The binder covers a largely helical surface of its target, a bacterial nucleotidyltransferase. This surface is rich in arginine and lysine, with tyrosines and leucines among the charges. The binder is a minibinder of 64 residues whose two helices lie against it.

Target sequence: MLDSTPRWQYRFHNYSRAYLLLKEAVEVMEYRKLSQLEKEGVLRRFKYAIEPSWKVMRDYLESENVVLEQVTPRAVIRKAFEAKLVDNGELWMEMLDTRNSISHKYEQEEFEKLMEDLQFNYLDEFSKLYQRLNNNYPGRAASCY

Starting binder: QEMTEEEREERRRLFAAEFEEFMREHDKYMDQLRASGSPEAEEDIKEFQEEVKIIIEIFEEFMQ

This is the structural model for those sequences.
């Protein structure tokens, strides 16, 4: 059976799952302290949310006929900022750098900074991306006013 | 303020229902890609399977 679902819409489902799992873990921090094991689970969810986030940006931009001369994470994020898919390209670059640096070494200070950044800065960026792509998803009510 | 056991159980139910729907949509889309036979579809299958594998691992951890 043939289905005409655009690639970015399926990628958006993957992104949405990764985002929701991250969101649930980060929001627990609003109610209680997490154990070290729980914090490692949050870190794992953050690291895995980064990959689908830039890939959904790539697939969406391609669906809008944006030419991507390079398909590296940084190039895609830069183009997403230029296209106003994301408002804070520098914060997305910071998140990418954080994912890459944390995966090699764990310093407790870096780890606690990441938990703070997730709670107060990073989750918001994932949420904004989710909301913008969701607004373009068919099946959402198309009320504009 | 502490999240109650009832609140945790409600979150688990909602996640389980959404995860089942997610897996059905994933299986359907993989079948569509396999049926297309295009070289792009073969690469897409590999990427999506790897992404879903990670999501499954995280979901199983959440449901503990």
């Amino acid at each position: 059976m043939l289905d005409s679902t655009p690639r970015w819409q399926y990628r958006f489902h993957n992104y949405s799952r990764a985002y929701l799992l991250l969101k649930e873990a980060v929001e627990v921090m609003e109610y209680r302290k997490l154990s070290q094991l729980e914090k490692e689970g949050v870190l794992r969810r953050f690291k895995y949310a980064i990959e689908p986030s830039w890939k959904v940006m790539r697939d969406y931009l391609e669906s809008e006929n944006v030419v991507l001369e390079q398909v590296t994470p940084r190039a895609v994020i830069r183009k997403a900022f230029e296209a106003k898919l994301v408002d804070n390209g520098e914060l997305w670059m910071e998140m990418l750098d954080t994912r890459n640096s944390i995966s090699h070494k764990y310093e407790q200070e870096e780890f606690e900074k990441l938990m703070e950044d997730l709670q107060f800065n990073y989750l918001d960026e994932f949420s904004k991306l989710y909301q913008r792509l969701n607004n373009n998803y068919p099946g959402r009510a198309a009320s504009c006013y | 303020q502490e999240m109650t056991e009832e609140e945790r159980e409600e979150r688990r139910r909602l996640f389980a229902a959404e995860f089942e729907e997610f897996m059905r949509e994933h299986d359907k889309y993989m079948d569509q890609l396999r049926a297309s036979g295009s070289p792009e579809a073969e690469e897409d299958i590999k990427e999506f399977q790897e992404e879903v594998k990670i999501i499954i691992e995280i979901f199983e951890e959440f449901m503990q």

Every structure and outcome here is a model prediction, and experiments might show something different. Each step makes one swap in the binder and compares the result with the template, meaning the best design so far. The starting binder is the first template.

Q: What does E57D, in the binder's second helix, do to binding?

A: Predicted affinity is essentially unchanged. Binder E57 forms a salt bridge with target R44. Aspartate keeps the negative charge but is one carbon shorter, and it makes no lasting contact with the target. Binder H26 also stops resting against target Y10. The salt bridge appears dispensable in this design, perhaps because binder E61 also pairs with target R44. The template keeps E57.

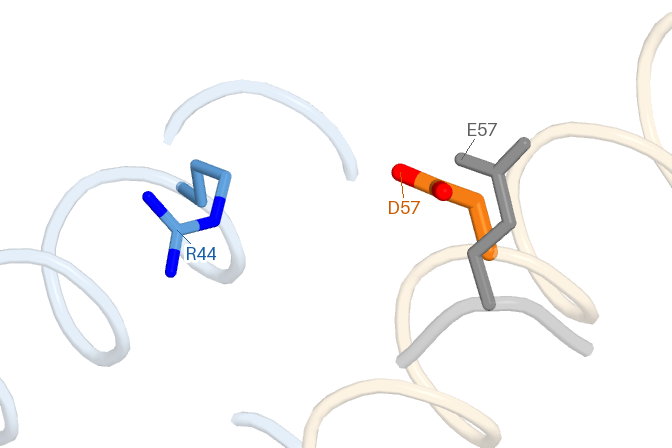
The E57D swap near target R44, with the old side chain in gray, the new one in orange and target residues in blue. Each close-up shows one of several predicted models, with close polar atoms joined by dashes; the text follows the consensus of the predictions, so the two can differ.

Q: How does the binder fare with E47Y, earlier in the same helix?

A: The swap is predicted to impair binding. Binder E47 forms salt bridges with target R11 and R58, whereas the tyrosine variant cannot be placed on the target with confidence, so its contacts are uncertain. Tyrosine can donate or accept a hydrogen bond, but it is bulky and uncharged, which probably makes it a poor substitute for a carboxylate among arginines. E47 stays.

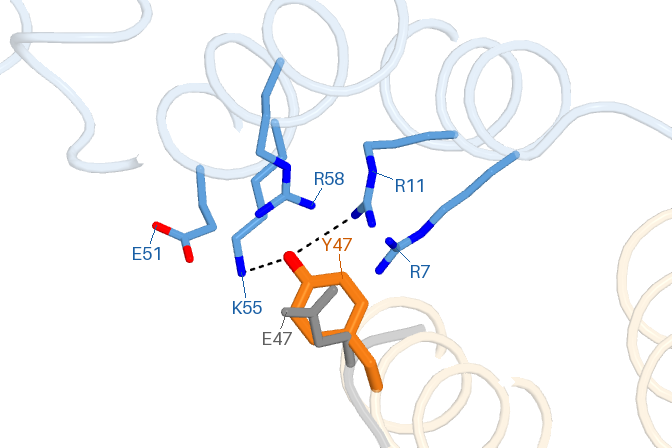
The E47Y swap with target R7, R11, E51, K55 and R58.

Q: What about E47F at the same position?

A: This is also computed to be unfavorable. Phenylalanine cannot form the glutamate's salt bridges to target R11 and R58, and the modelled pose is again unreliable. Since the ring fares poorly with or without a hydroxyl, the likely cause is something both swaps share: lost negative charge, added bulk, or both. The template is unchanged.

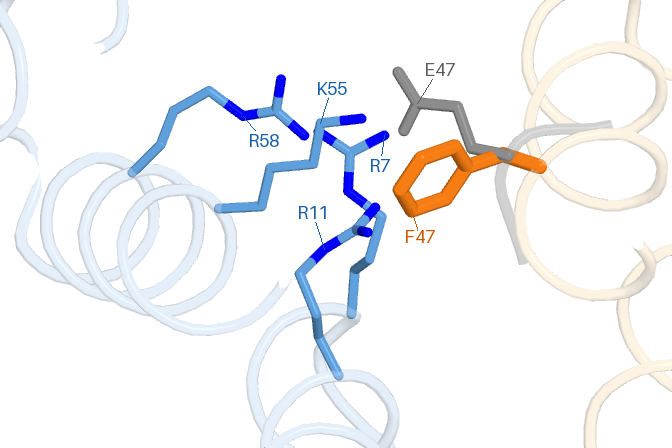
The E47F swap with target R7, R11, K55 and R58.

Q: What follows from I58V, near the end of the second helix?

A: Predicted binding stays about level. Binder I58 nestles against target L21, R45 and Y48, and valine reaches the same residues. Both side chains are branched and nonpolar, suited to a patch made of a leucine, a tyrosine ring and the hydrocarbon stem of an arginine. Isoleucine's extra carbon seems to add little, and the template retains I58.

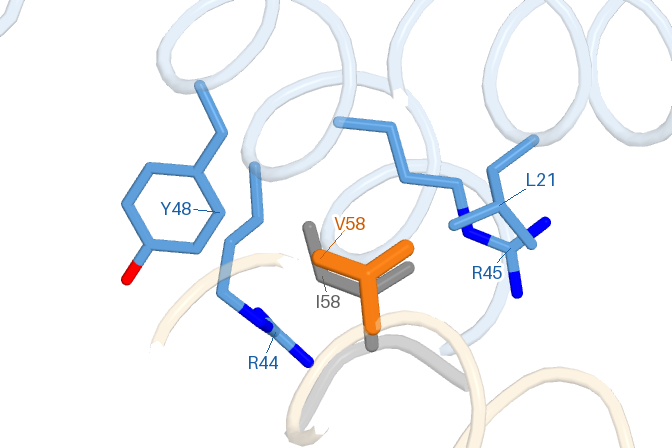
The I58V swap with target L21, R44, R45 and Y48.

Q: What is the effect of M3L, in the loop at the binder's N-terminus?

A: The swap is computed to be neutral. Neither methionine nor leucine holds a contact with the target here, so exchanging one nonpolar side chain for another gives the interface little to respond to. It is not carried forward.

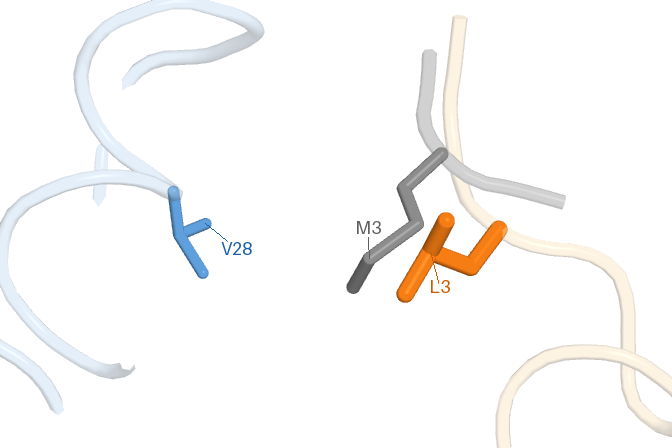
The M3L swap with target V28.

Q: How does I55F, in the second helix, compare with the template?

A: There is no appreciable change in predicted affinity. Binder I55 lies against target N14 and R17, while the longer phenylalanine meets target A18, L21 and Y48, plausible partners for a nonpolar ring. Meanwhile, binder F22 loses its contact with target N14, and binder H26 loses its contact with target Y10. The gains and losses may roughly cancel. I55 remains.

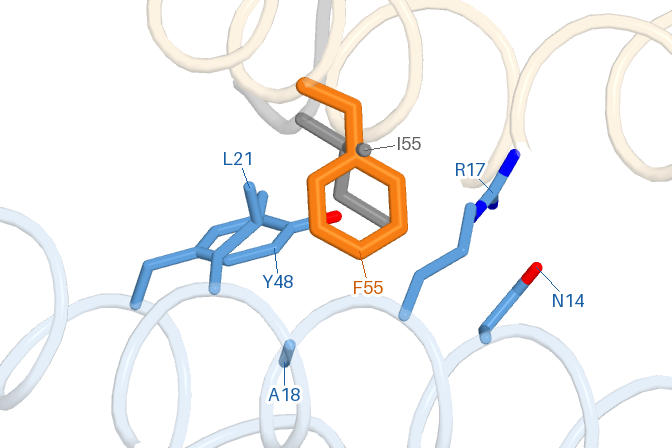
The I55F swap with target N14, R17, A18, L21 and Y48.

Q: What happens with Q1H, at the binder's first residue?

A: Predicted affinity holds roughly steady. Binder Q1 only grazes target Y31, and histidine does the same. A chain end is often mobile, which may be why offering a ring to this tyrosine achieves little. The template keeps Q1.

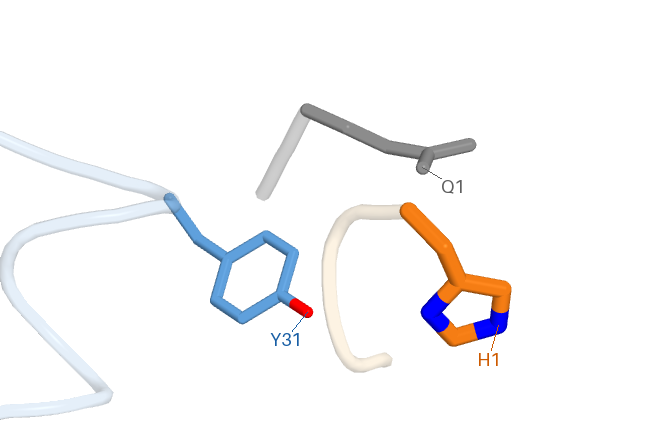
The Q1H swap near target Y31, with the old binder laid onto the new pose.

Q: What comes of F48W, in the middle of the second helix?

A: It is predicted to improve binding greatly. Binder F48 sits against target R7, Y10 and R11, and tryptophan keeps those partners. Its indole offers a broader, more electron-rich face, which generally suits both arginine side chains and other aromatic rings. Fuller coverage of this site is therefore a plausible reason for the gain.

Contacts shift elsewhere too. Binder F19 now meets target R17, and binder E51 meets target P52. In exchange, binder H26 leaves target Y10, binder I55 leaves target R17, and binder E51 loses its salt bridge with target K55. The design carrying F48W becomes the template.

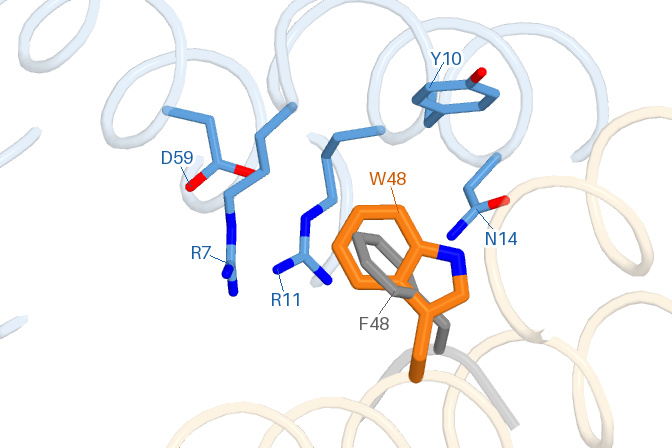
The F48W swap with target R7, Y10, R11, N14 and D59.

Q: How does M63I, next to the binder's C-terminus, turn out?

A: Predicted affinity decreases. Neither methionine nor isoleucine makes a persistent contact with the target, so the contacts do not explain the result. Isoleucine branches close to the backbone and is less favorable in a helix than methionine, which could unsettle the end of the second helix, but that is conjecture. M63 stays.

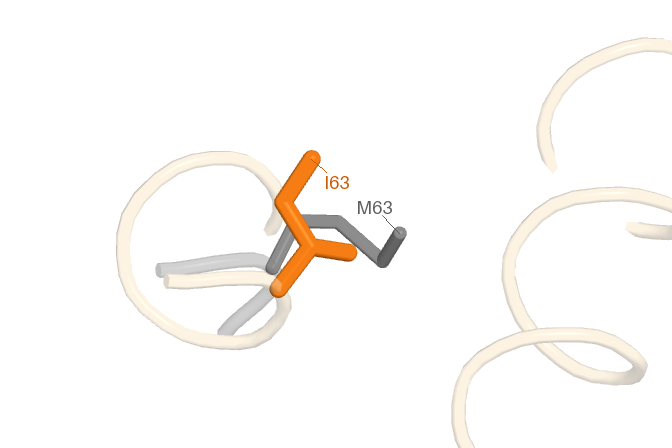
The M63I swap, with no target residue close enough to be drawn.

Q: What does V52H do in the second helix?

A: The swap is computed to be strongly unfavorable. Binder V52 only brushes target N14, yet the histidine variant has no dependable placement on the target. So slight a contact hardly accounts for the loss. The larger, more polar histidine may fit badly between the binder's helices or crowd the neighboring interface residues. The template keeps its valine.

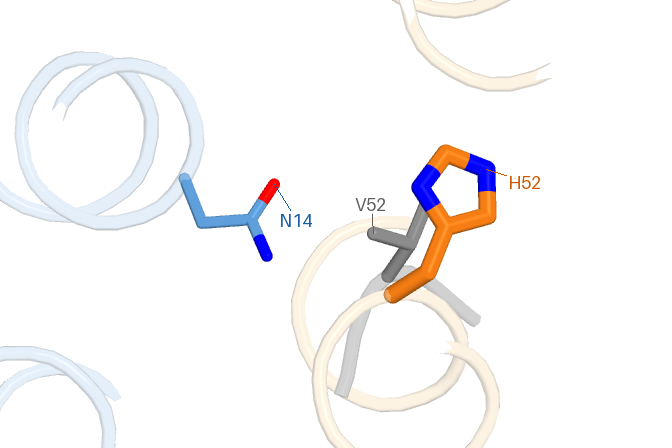
The V52H swap near target N14.

Q: What is the result of K28W, in the binder's first helix?

A: Predicted affinity decreases sharply. Binder K28 has only a glancing contact with target Y10, and with tryptophan the arrangement of the complex becomes uncertain. The swap removes a flexible, positively charged side chain near the target's N-terminal stretch, which includes the acidic D3, and puts a large rigid ring in its place. Either change could be responsible. K28 is retained.

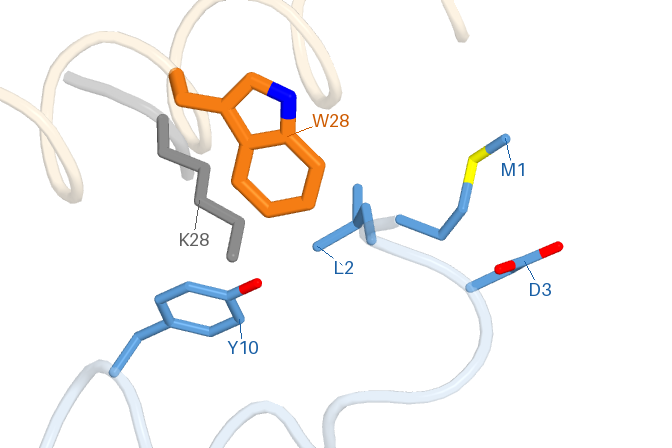
The K28W swap with target M1, L2, D3 and Y10.

Q: Where does I54N, in the second helix, leave the design?

A: The swap is predicted to improve binding. Binder I54 rests against target Y48, and asparagine preserves that contact. One helical turn away, binder E57 now lies against the same tyrosine and forms a hydrogen bond with it. Elsewhere, binder F19 loses its contact with target R17, and binder E47 loses its salt bridge with target R58.

Tyrosine has a polar hydroxyl as well as a nonpolar ring. Replacing isoleucine with a small polar amide may leave room and more suitable surroundings for the glutamate to approach, so the benefit could come through a neighbor. I54N joins F48W in the template.

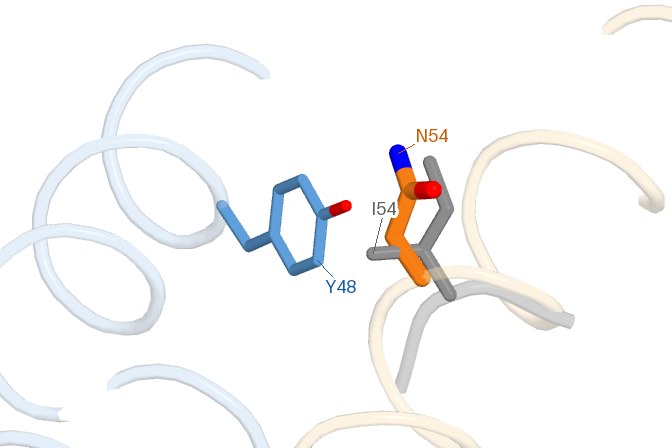
The I54N swap beside target Y48.

Q: How does the design respond to Y29I, in the first helix?

A: Binding is predicted to be severely impaired. Binder Y29 forms a hydrogen bond with target R7 and lays its ring against target Y10. The isoleucine variant yields no trustworthy pose. Isoleucine is hydrophobic but has neither a flat aromatic face nor a hydroxyl, suggesting that nonpolar character alone is not enough here. This swap cannot tell us which feature matters more. Y29 stays.

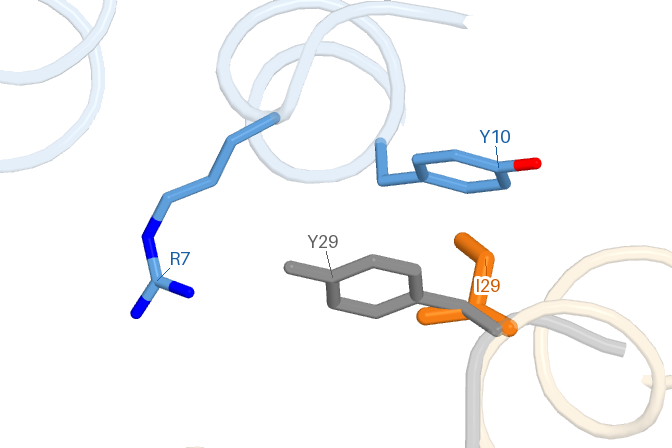
The Y29I swap with target R7 and Y10, the variant being laid onto the earlier design's pose.

Q: What does E9A, early in the first helix, change?

A: Predicted affinity hardly moves. Binder E9 has no sustained contact with the target, and neither does alanine, a residue that helices readily accept. Although the target surface is rich in positive charge, this glutamate seems too far away to contribute much. The swap is not adopted.

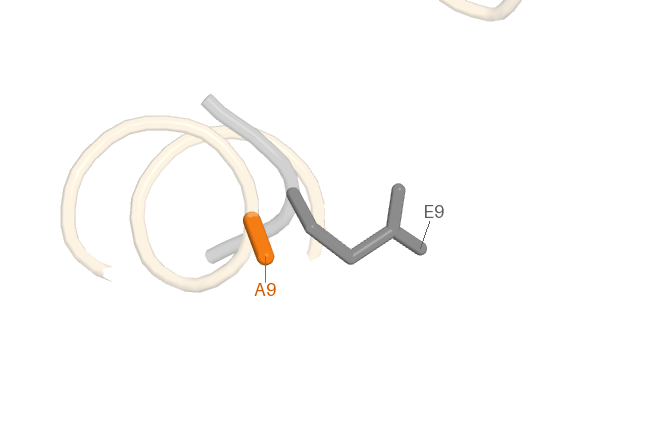
The E9A swap, with no target residue near enough to be drawn.

Q: What does I58V do now that the template contains W48 and N54?

A: Once again it is computed to be neutral. Binder I58 contacts target L21, R45 and Y48. This time valine keeps target R45 and Y48 but exchanges L21 for R44. Binder F19 also regains target R17, and binder I55 reaches target A18. The interface seems able to adjust around the smaller side chain, and the similar outcome in both templates suggests that either residue suits the site. I58 remains.

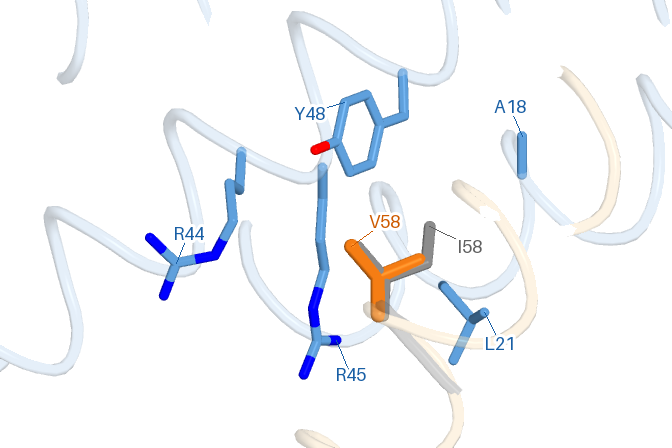
The I58V swap with target A18, L21, R44, R45 and Y48.

Q: How does F15K, in the first helix, affect the design?

A: It is predicted to impair binding. Binder F15 lies across target L20, L21, E24 and Y145. Lysine gives up that packing and forms a salt bridge with target E24. Binder E57 also loses its salt bridge with target R44, and binder F62 parts from target E24. There are gains as well: binder E47 pairs with target R58, binder I55 meets target A18, and binder F59 meets target R17.

The new contacts apparently fall short of what is lost. An exposed salt bridge competes with water, and it probably offers less than covering leucines and a tyrosine with an aromatic ring. The template keeps F15.

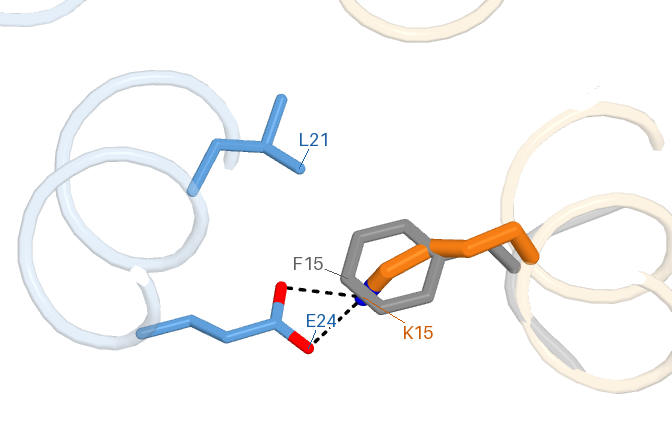
The F15K swap with target L21 and E24, the old binder being laid onto the new pose.

Q: What follows from D44N, early in the second helix?

A: A large decrease in affinity is predicted. Binder D44 forms a salt bridge with target R7, and the asparagine variant cannot be positioned reliably. Asparagine is almost the same size and shape as aspartate but is neutral, so the result points to the negative charge. That charge may help hold target R7 where binder Y29 and W48 also meet it. D44 stays.

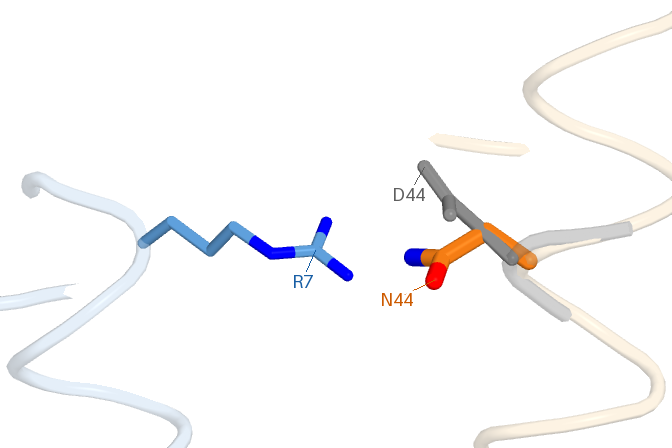
The D44N swap near target R7, with the variant laid onto the earlier design's pose.

Q: What happens when the second helix takes E51T?

A: The swap is computed to be highly unfavorable. Binder E51 forms a salt bridge with target R11, makes a hydrogen bond with target N14 and rests against target P52. With threonine, the modelled binding mode is in doubt. Threonine is short, uncharged and less suited to a helix, so it probably cannot reach and satisfy the same partners. The template retains E51.

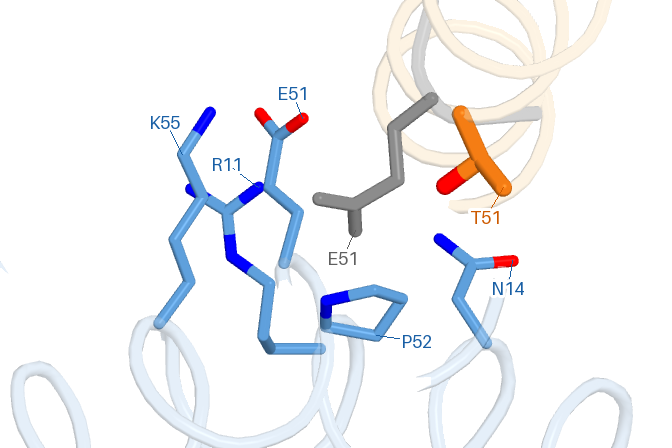
The E51T swap with target R11, N14, E51, P52 and K55.

Q: What is the effect of Q1N, at the start of the binder chain?

A: Predicted binding is much the same. Asparagine, like the glutamine it replaces, makes only marginal contact with target Y31. Together with the histidine swap, this suggests that the position has little say in the interface. The template keeps Q1.

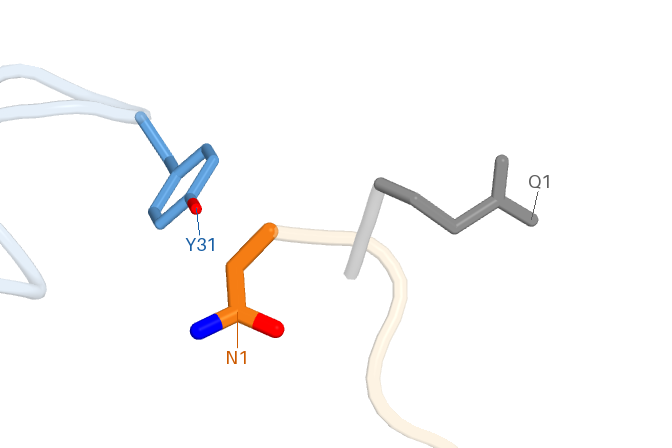
The Q1N swap near target Y31, with the old binder laid onto the new pose.

The best design overall is the starting binder with F48W and I54N. It is predicted to bind far better than the start, and its interface is modelled with confidence.

Final binder: QEMTEEEREERRRLFAAEFEEFMREHDKYMDQLRASGSPEAEEDIKEWQEEVKNIIEIFEEFMQ

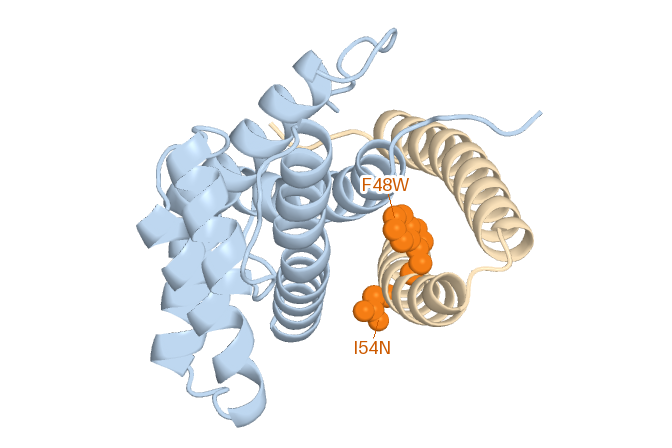
The whole final complex, with the target in pale blue, the binder in pale orange and the side chains changed by F48W and I54N as orange spheres.

Against this target, the predictions favor aromatic side chains surrounded by well-placed acids. At target R7, Y10 and R11, they prefer tryptophan to phenylalanine at binder position 48, with tyrosine alongside at position 29. They also favor keeping binder D44 for target R7, binder E47 for target R11 and its basic neighbors, and binder E51 for target R11 and N14.

Farther along the surface, the predictions favor phenylalanine over lysine at binder position 15, covering target L20, L21 and Y145. Beside target Y48, they prefer the small, polar N54, with binder E57 supplying a hydrogen bond. Binder position 58 accepts isoleucine or valine. Position 55 tolerates phenylalanine and position 57 aspartate, though both are tested only in the starting design. The swaps at binder positions 1, 3 and 9 make little predicted difference.

The predictions argue against replacing the acids at binder positions 44, 47 and 51 with the neutral residues tried, and against giving up the rings at positions 15 and 29. They also disfavor tryptophan at 28, histidine at 52 and isoleucine at 63, where the original side chains seem to matter despite little or no contact with the target when swapped. In the final model, binder K28 does form a salt bridge with target D3, a further reason to keep a positive charge there.